The target was a transcriptional regulator of the ArsR family, a group of DNA-binding proteins.

Target sequence: METFPTPTGDEVLQMLAALGNPHRMRIVAALSEGRNYVSRLAREIGMSRPLLHMHLQRLEAAGLVTGTLELSEGGKAMKYFEVTPFVLHLTPETVADAARTLTDQDESKNETASTTKGAK

The starting design was a helical minibinder of 84 residues: SPIEEVEKILELMFDDVEEEGISEEEILKESLEFLKEYPKENGFSRDEKEDAAKVSFKVFAKYLGEEKTKEYYKKFLKVLGLEQ

Co-folded model of the target and the binder:
Amino acid sequence: METFPTPTGDEVLQMLAALGNPHRMRIVAALSEGRNYVSRLAREIGMSRPLLHMHLQRLEAAGLVTGTLELSEGGKAMKYFEVTPFVLHLTPETVADAARTLTDQDESKNETASTTKGAK
Amino acid sequence: SPIEEVEKILELMFDDVEEEGISEEEILKESLEFLKEYPKENGFSRDEKEDAAKVSFKVFAKYLGEEKTKEYYKKFLKVLGLEQ
């Protein structure tokens, strides 16, 4: 009962890439306090609307937030974003396990190009 | 691609007009600032800046019509550094 599904290495990479930005971490924190629409969220966190859209798109692509259209009584749709629940346990062991399932390695051919990536 | 991202972000800005009642003037102002900074931060080539101008025209014309967008196109070129 305490065991959760373990993400694949590709999923771990995608989640880490999406969360590896201070703006996106702050967006997740703000949405954890309640769902919100773009203009209000932008105002609350002090971010421009186009940058917020960019970050929300990247978070949504990683499955960390979800945008849902909701209709008002007037029939006008408004999009709300909320956190999609997630858990990521990171230890040297879980990272090593995840690494064994990676599928997108771009080092198969070009040895000189791999020197910047292959470290630990 | 970066050009596809520019196009998508600008389209989302117009969704804000319809969904949240944001003024078209505000959308233009914010879009110009975005077009000024995002290509610079991402090292757009001249060809990519030209493509960004084209997709910006396409998106704005879709929502505002070509005649009104022609008035804004010089501003797109200016913030992208494509105008003498």

The site centred on a target helix that presented both charged or polar side chains (Arg49, His53, Gln57, Arg58) and nonpolar ones (Pro50, Leu51, Met54). Around it lay Asn21, Ser39, Ser48 and a strand bearing Lys76, Ala77 and Met78.

None of these binders was made or assayed; all structures and binding effects were predicted. Each mutant was compared with the parent sequence, meaning the best design up to that point.

## Mutant 1: positions 12, 20 and 34

With phenylalanine in place of Leu12, arginine in place of Glu20 and tyrosine in place of Phe34, the binder scored far below the parent sequence. Leu12 had rested against target His53 and Gln57, Phe34 had touched Pro50, and Glu20 had hydrogen-bonded to Ser39 and the Val38 backbone. Arginine probably made a poor stand-in for a hydrogen-bond acceptor, but the mutant could not be placed reliably, and no one substitution could be blamed.

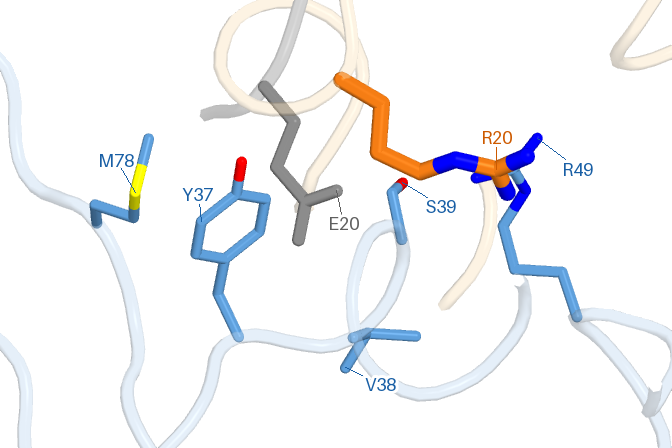
Arginine (orange) in place of Glu20 (gray), laid onto the parent pose, with target Tyr37, Val38, Ser39, Arg49 and Met78 in blue. Each close-up shows one of several predicted models, with close polar atoms joined by dashes; a bond that most other predictions lack is treated as absent in the text.

## Mutant 2: positions 9 and 18

Leucine in place of Ile9 and threonine in place of Glu18 made a poorer predicted binder. Ile9 had packed against target Pro50 and Met54, which leucine only grazed, and threonine lacked the backbone hydrogen bond from Glu18 to target Lys76. The binder shifted, gaining contacts along its second helix while its Asp16 lost a hydrogen bond to target His53. Side-chain shape may have mattered at position 9, beyond hydrophobicity alone.

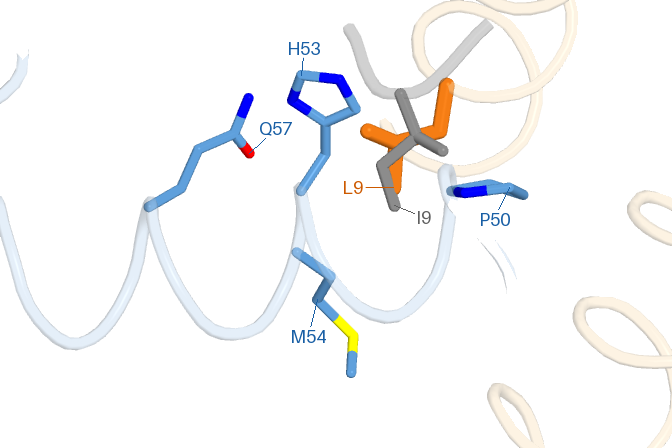
Leucine in place of Ile9, with target Pro50, His53, Met54 and Gln57.

## Mutant 3: positions 8, 19 and 22

This mutant had leucine in place of Lys8, proline in place of Glu19 and leucine in place of Ile22. Computed binding went down sharply, and no dependable complex emerged. Lys8 had leaned on target Gln57 and Ile22 on Arg49, while Glu19 only brushed the strand. Proline, lacking a backbone hydrogen-bond donor, may have disturbed the end of the first helix.

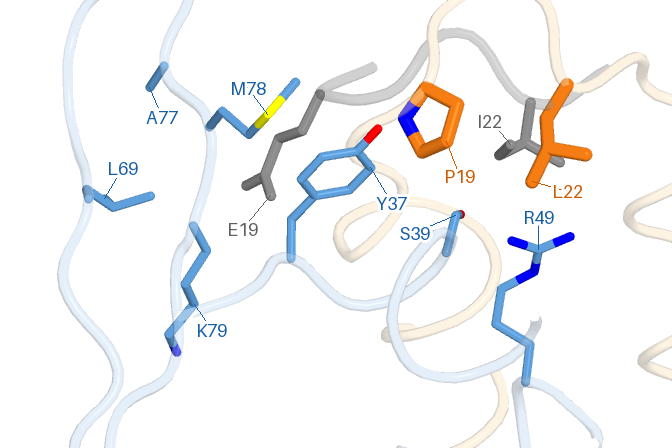
Proline in place of Glu19 and leucine in place of Ile22, on the parent pose, with target Arg49, Ala77 and Met78.

## Mutant 4: positions 8, 16 and 19

Histidine in place of Lys8, lysine in place of Asp16 and methionine in place of Glu19 brought a large predicted loss. Asp16 had formed a salt bridge with target Arg49 and a hydrogen bond with His53. Lysine would put a positive charge beside that arginine, a plausible cause, although the mutant's position on the target was too uncertain to show it.

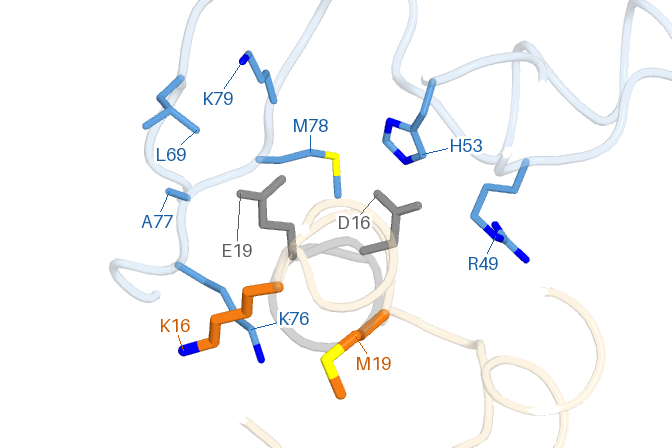
Lysine in place of Asp16 and methionine in place of Glu19, on the parent pose, with target Arg49, His53 and Lys76.

## Mutant 5: positions 19 and 26

With glycine in place of Glu19 and aspartate in place of Glu26, computed binding fell steeply. The glutamates had merely skimmed the target's strand and Arg49, respectively, and the mutant found no convincing pose, so contacts did not explain the result. Both new residues favor helices less than glutamate does, which may have contributed.

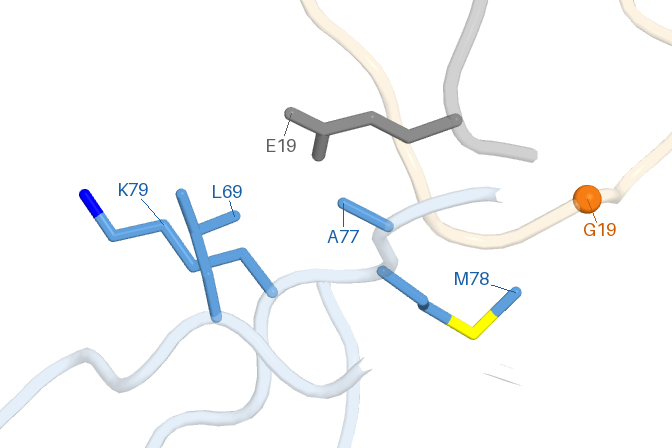
Glycine in place of Glu19, on the parent pose, with target Leu69, Ala77, Met78 and Lys79.

## Mutant 6: positions 8, 27, 31 and 50

The starting design next received glutamate in place of Lys8, asparagine in place of Ile27, glycine in place of Ser31 and tyrosine in place of Glu50. The mutant scored above it and became the parent sequence.

Where Ile27 had hardly reached target Arg49, asparagine hydrogen-bonded to it, an amide oxygen being a natural partner for arginine. Gly31 lightly touched target Pro50, Glu8 gave up the contact with Gln57, and position 50 stayed off the interface. The new hydrogen bond was a likely contributor, but was not tried alone.

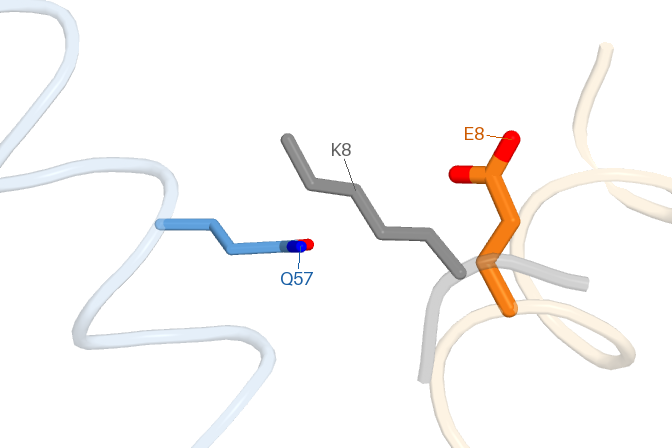
Glutamate in place of Lys8, with target Gln57.

## Mutant 7: positions 16, 33 and 75

Glutamate in place of Asp16, aspartate in place of Glu33 and isoleucine in place of Lys75 gave a predicted gain, and all were carried forward. The longer Glu16 kept the bonds to target Arg49 and His53, while the shorter Asp33 added a hydrogen bond to Ser48. Ile75 made no lasting contact. Elsewhere, binder Glu41 met target Met54, and binder Asn42 hydrogen-bonded to Arg58. Changing the reach of the acids while keeping their charge may have improved the fit.

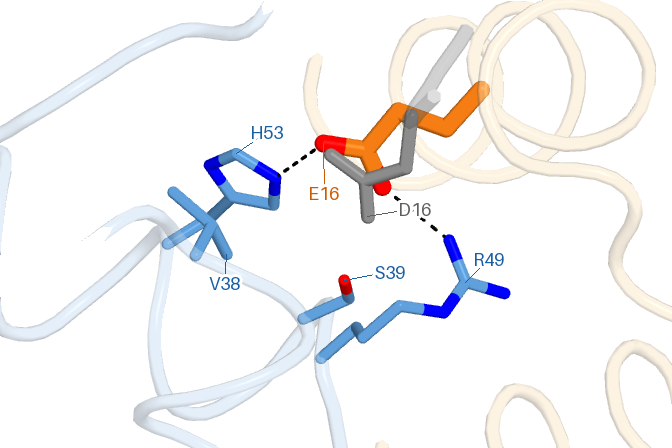
Glutamate in place of Asp16, with target Val38, Ser39, Arg49 and His53.

## Mutant 8: positions 19, 34, 37 and 41

This mutant combined aspartate in place of Glu19, methionine in place of Phe34, leucine in place of Glu37 and glutamine in place of Glu41. It was a much poorer predicted binder.

Asp19 gained a salt bridge to target Lys76, Met34 and Leu37 left Leu51 and lay on Pro50 and Met54, and Gln41 traded a hydrogen bond to Asn21 for others to Gln57 and the Met54 backbone. However, the binder moved, losing its Ile9 packing and the salt bridge from its Glu5 to target Arg58. The new contacts apparently did not repay those losses.

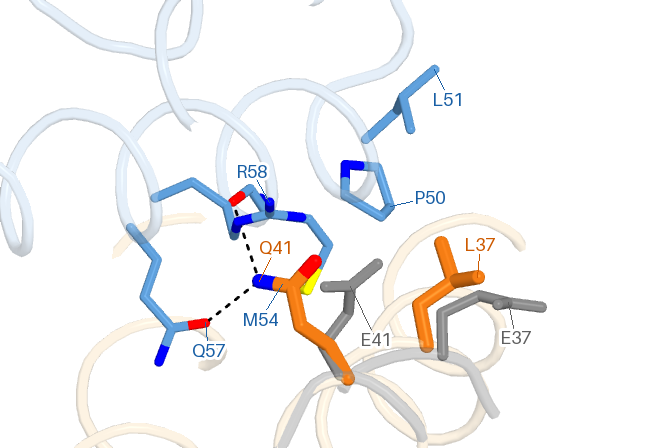
Glutamine in place of Glu41 and leucine in place of Glu37, with the parent laid onto the new pose beside target Pro50, Leu51, Met54, Gln57 and Arg58.

## Mutant 9: positions 13 and 20

Serine in place of Met13 and isoleucine in place of Glu20 left computed binding about level, and the parent sequence was retained. Serine preserved both the contact with target Pro50 and the backbone hydrogen bond to Arg49, which seemingly needed no long side chain. Ile20 exchanged a hydrogen bond to target Ser39 for packing on Ser39 and Arg49, while binder Ile22 lost touch with that arginine.

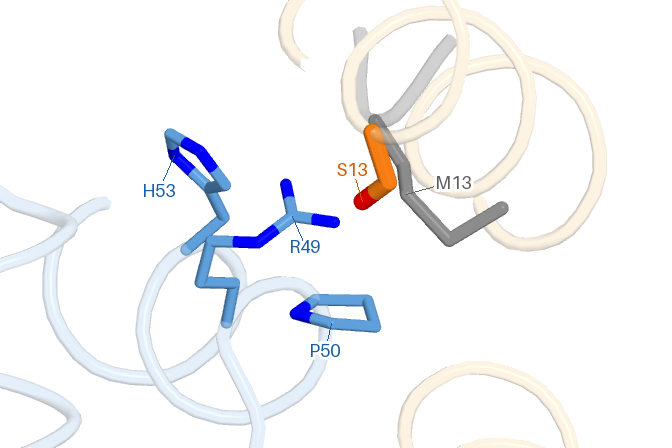
Serine in place of Met13, with target Arg49, Pro50 and His53.

## Mutant 10: positions 12 and 44

With methionine in place of Leu12 and leucine in place of Phe44, computed binding went up, making this the new parent sequence. Methionine lay against target His53 just as leucine had, and loop position 44 had no steady partner on the target before or after. The contacts left the gain unexplained.

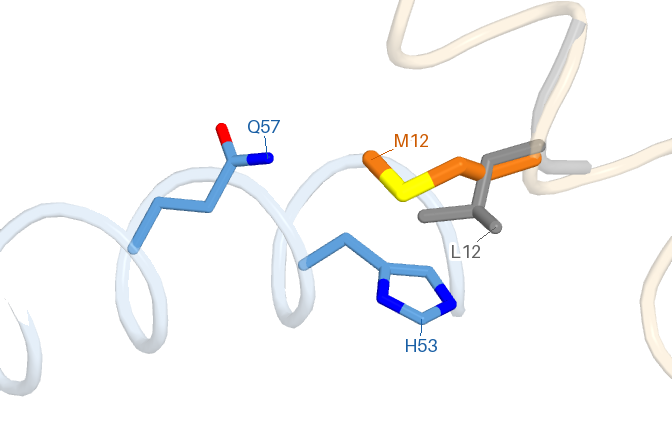
Methionine in place of Leu12, with target His53 and Gln57.

## Mutant 11: positions 12, 30 and 48

Glutamate in place of Met12, leucine in place of Glu30 and asparagine in place of Glu48 produced a large predicted loss. Glu30 had held target Arg49 by both a salt bridge and a hydrogen bond to its backbone. Leucine could supply neither and packed only on Ser48 and Pro50, while binder Asn27 and Asp33 also lost their hydrogen bonds. Glu12 scarcely reached target His53, and binder position 48 remained outside the interface. The broken polar network was the likeliest cause.

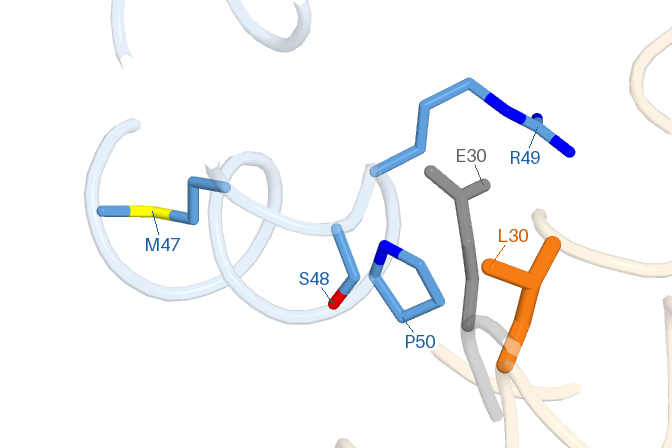
Leucine in place of Glu30, with target Met47, Ser48, Arg49 and Pro50.

## Mutant 12: positions 12, 27 and 31

A mutant with leucine in place of Met12 and alanine in place of both Asn27 and Gly31 scored below the parent sequence. Contacts at positions 12 and 31 were unchanged, but Ala27 could not hydrogen-bond to target Arg49. That arginine also lost its bonds to binder Met13 and Glu16, suggesting that its partners supported one another.

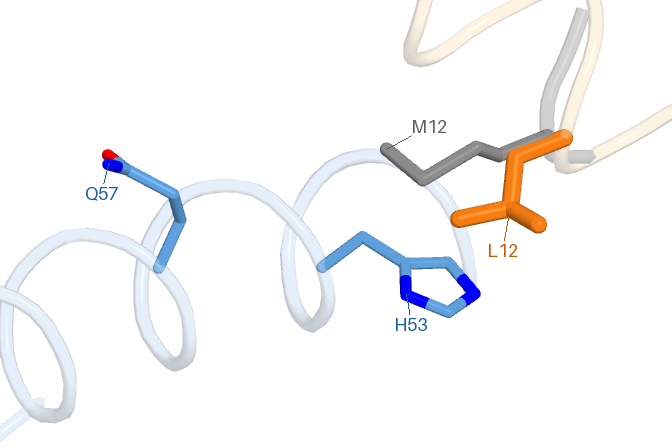
Leucine in place of Met12, with target His53 and Gln57.

## Mutant 13: positions 27, 30 and 34

Tyrosine in place of Asn27, leucine in place of Glu30 and tyrosine in place of Phe34 made a far poorer predicted binder, with no trustworthy pose. Asn27 and Glu30 had both bonded to target Arg49, and Phe34 had covered Pro50 and Leu51. Replacing these partners of the arginine together probably accounted for much of the loss.

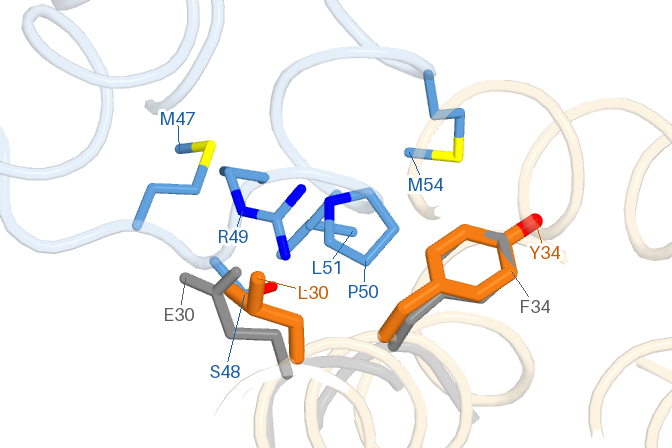
Leucine in place of Glu30 and tyrosine in place of Phe34, on the parent pose, with target Ser48, Arg49, Pro50 and Leu51.

## Mutant 14: positions 12 and 17

Leucine in place of Met12, this time with glycine in place of Val17, yielded a predicted gain and became the parent sequence. Position 12 still packed against target His53, and Gly17 grazed Arg49 where valine had made no stable contact. Nearby, binder Glu19 gained contact with target Lys76 and a hydrogen bond to the Ala77 backbone, and binder Glu20 reached Met78. Glycine may have let the helix end settle against the strand, though its effect was not isolated.

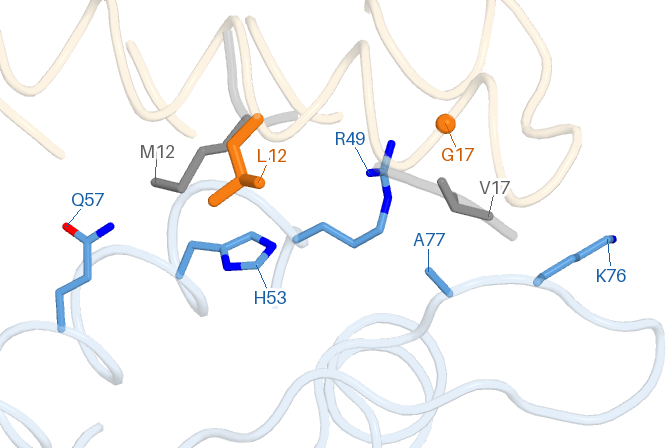
Leucine in place of Met12 and glycine in place of Val17, with target Arg49, His53, Lys76 and Ala77.

## Mutant 15: positions 38 and 41

With phenylalanine in place of Tyr38 and lysine in place of Glu41, computed binding went down. Either ring rested on target Met54. Glu41, however, had hydrogen-bonded to target Asn21 and packed against Met54 and His55, whereas lysine touched only Leu51. Binder Glu30 also lost its bond to the Arg49 backbone. The charge reversal seemed the more probable cause.

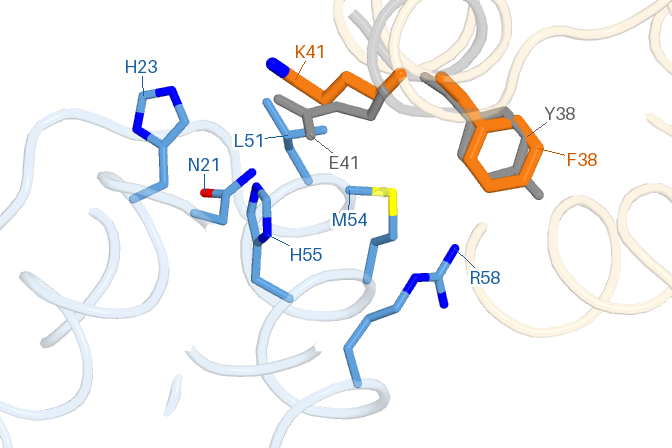
Lysine in place of Glu41 and phenylalanine in place of Tyr38, with target Asn21, Leu51, Met54 and His55.

## Mutant 16: positions 5 and 34

Carrying lysine in place of Glu5 and tyrosine in place of Phe34, this mutant scored below the parent sequence. The salt bridge from Glu5 to target Arg58 gave way to a hydrogen bond from lysine to Gln57. Tyrosine kept the packing on target Pro50 and Leu51 and added Met54. The lost charge pair was a reasonable explanation, but every mutant containing Tyr34 had fared badly, so either substitution could have been responsible.

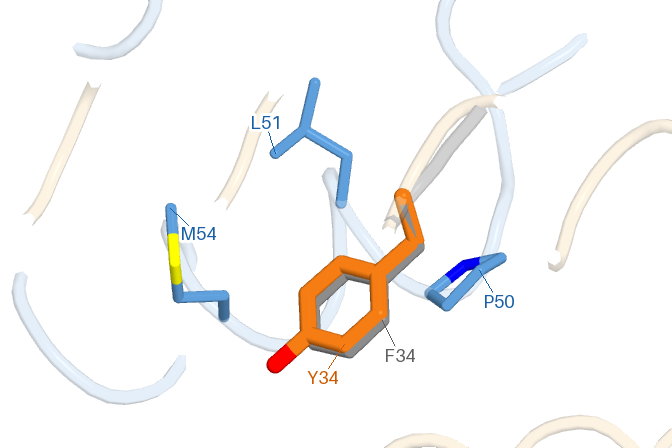
Tyrosine in place of Phe34, with target Pro50, Leu51 and Met54.

## What the predictions favored

The best design was mutant 14, a far better predicted binder than the start, with a confidently modelled interface: SPIEEVEEILELMFDEGEEEGISEEENLKEGLDFLKEYPKENGLSRDEKYDAAKVSFKVFAKYLGEEKTKEYYKIFLKVLGLEQ

It carried Glu8, Glu16, Gly17, Asn27, Gly31, Asp33, Leu44, Tyr50 and Ile75, with position 12 back at its original leucine.

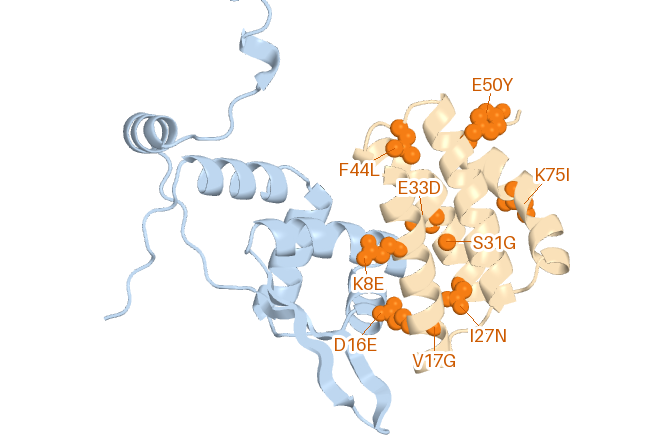
The final complex, with the target pale blue, the binder pale orange and side chains that differ from the start as orange spheres.

Because substitutions always came in groups, preferences at single positions remained inferences. Above all, the predictions favored surrounding target Arg49 with acids at binder positions 16 and 30 and a hydrogen-bond acceptor at 27, with Asp33 bonding to neighbouring Ser48. Beside this network, they favored nonpolar or aromatic side chains at 9, 12, 34 and 38, covering target Pro50, Leu51, His53 and Met54. At the edges, binder Glu5 and Asn42 engaged Arg58, Glu41 engaged Asn21, and Glu19 and Glu20 met the strand. Serine at 13 and isoleucine at 20 were tolerated together.

The predictions disfavored mutants that put positive charges at 5, 16, 20 or 41, replaced Glu19, Asn27 or Glu30, or introduced tyrosine at 34. They also disfavored shifts in pose that gained new contacts at the cost of the packing of binder Ile9 against target Pro50 and Met54.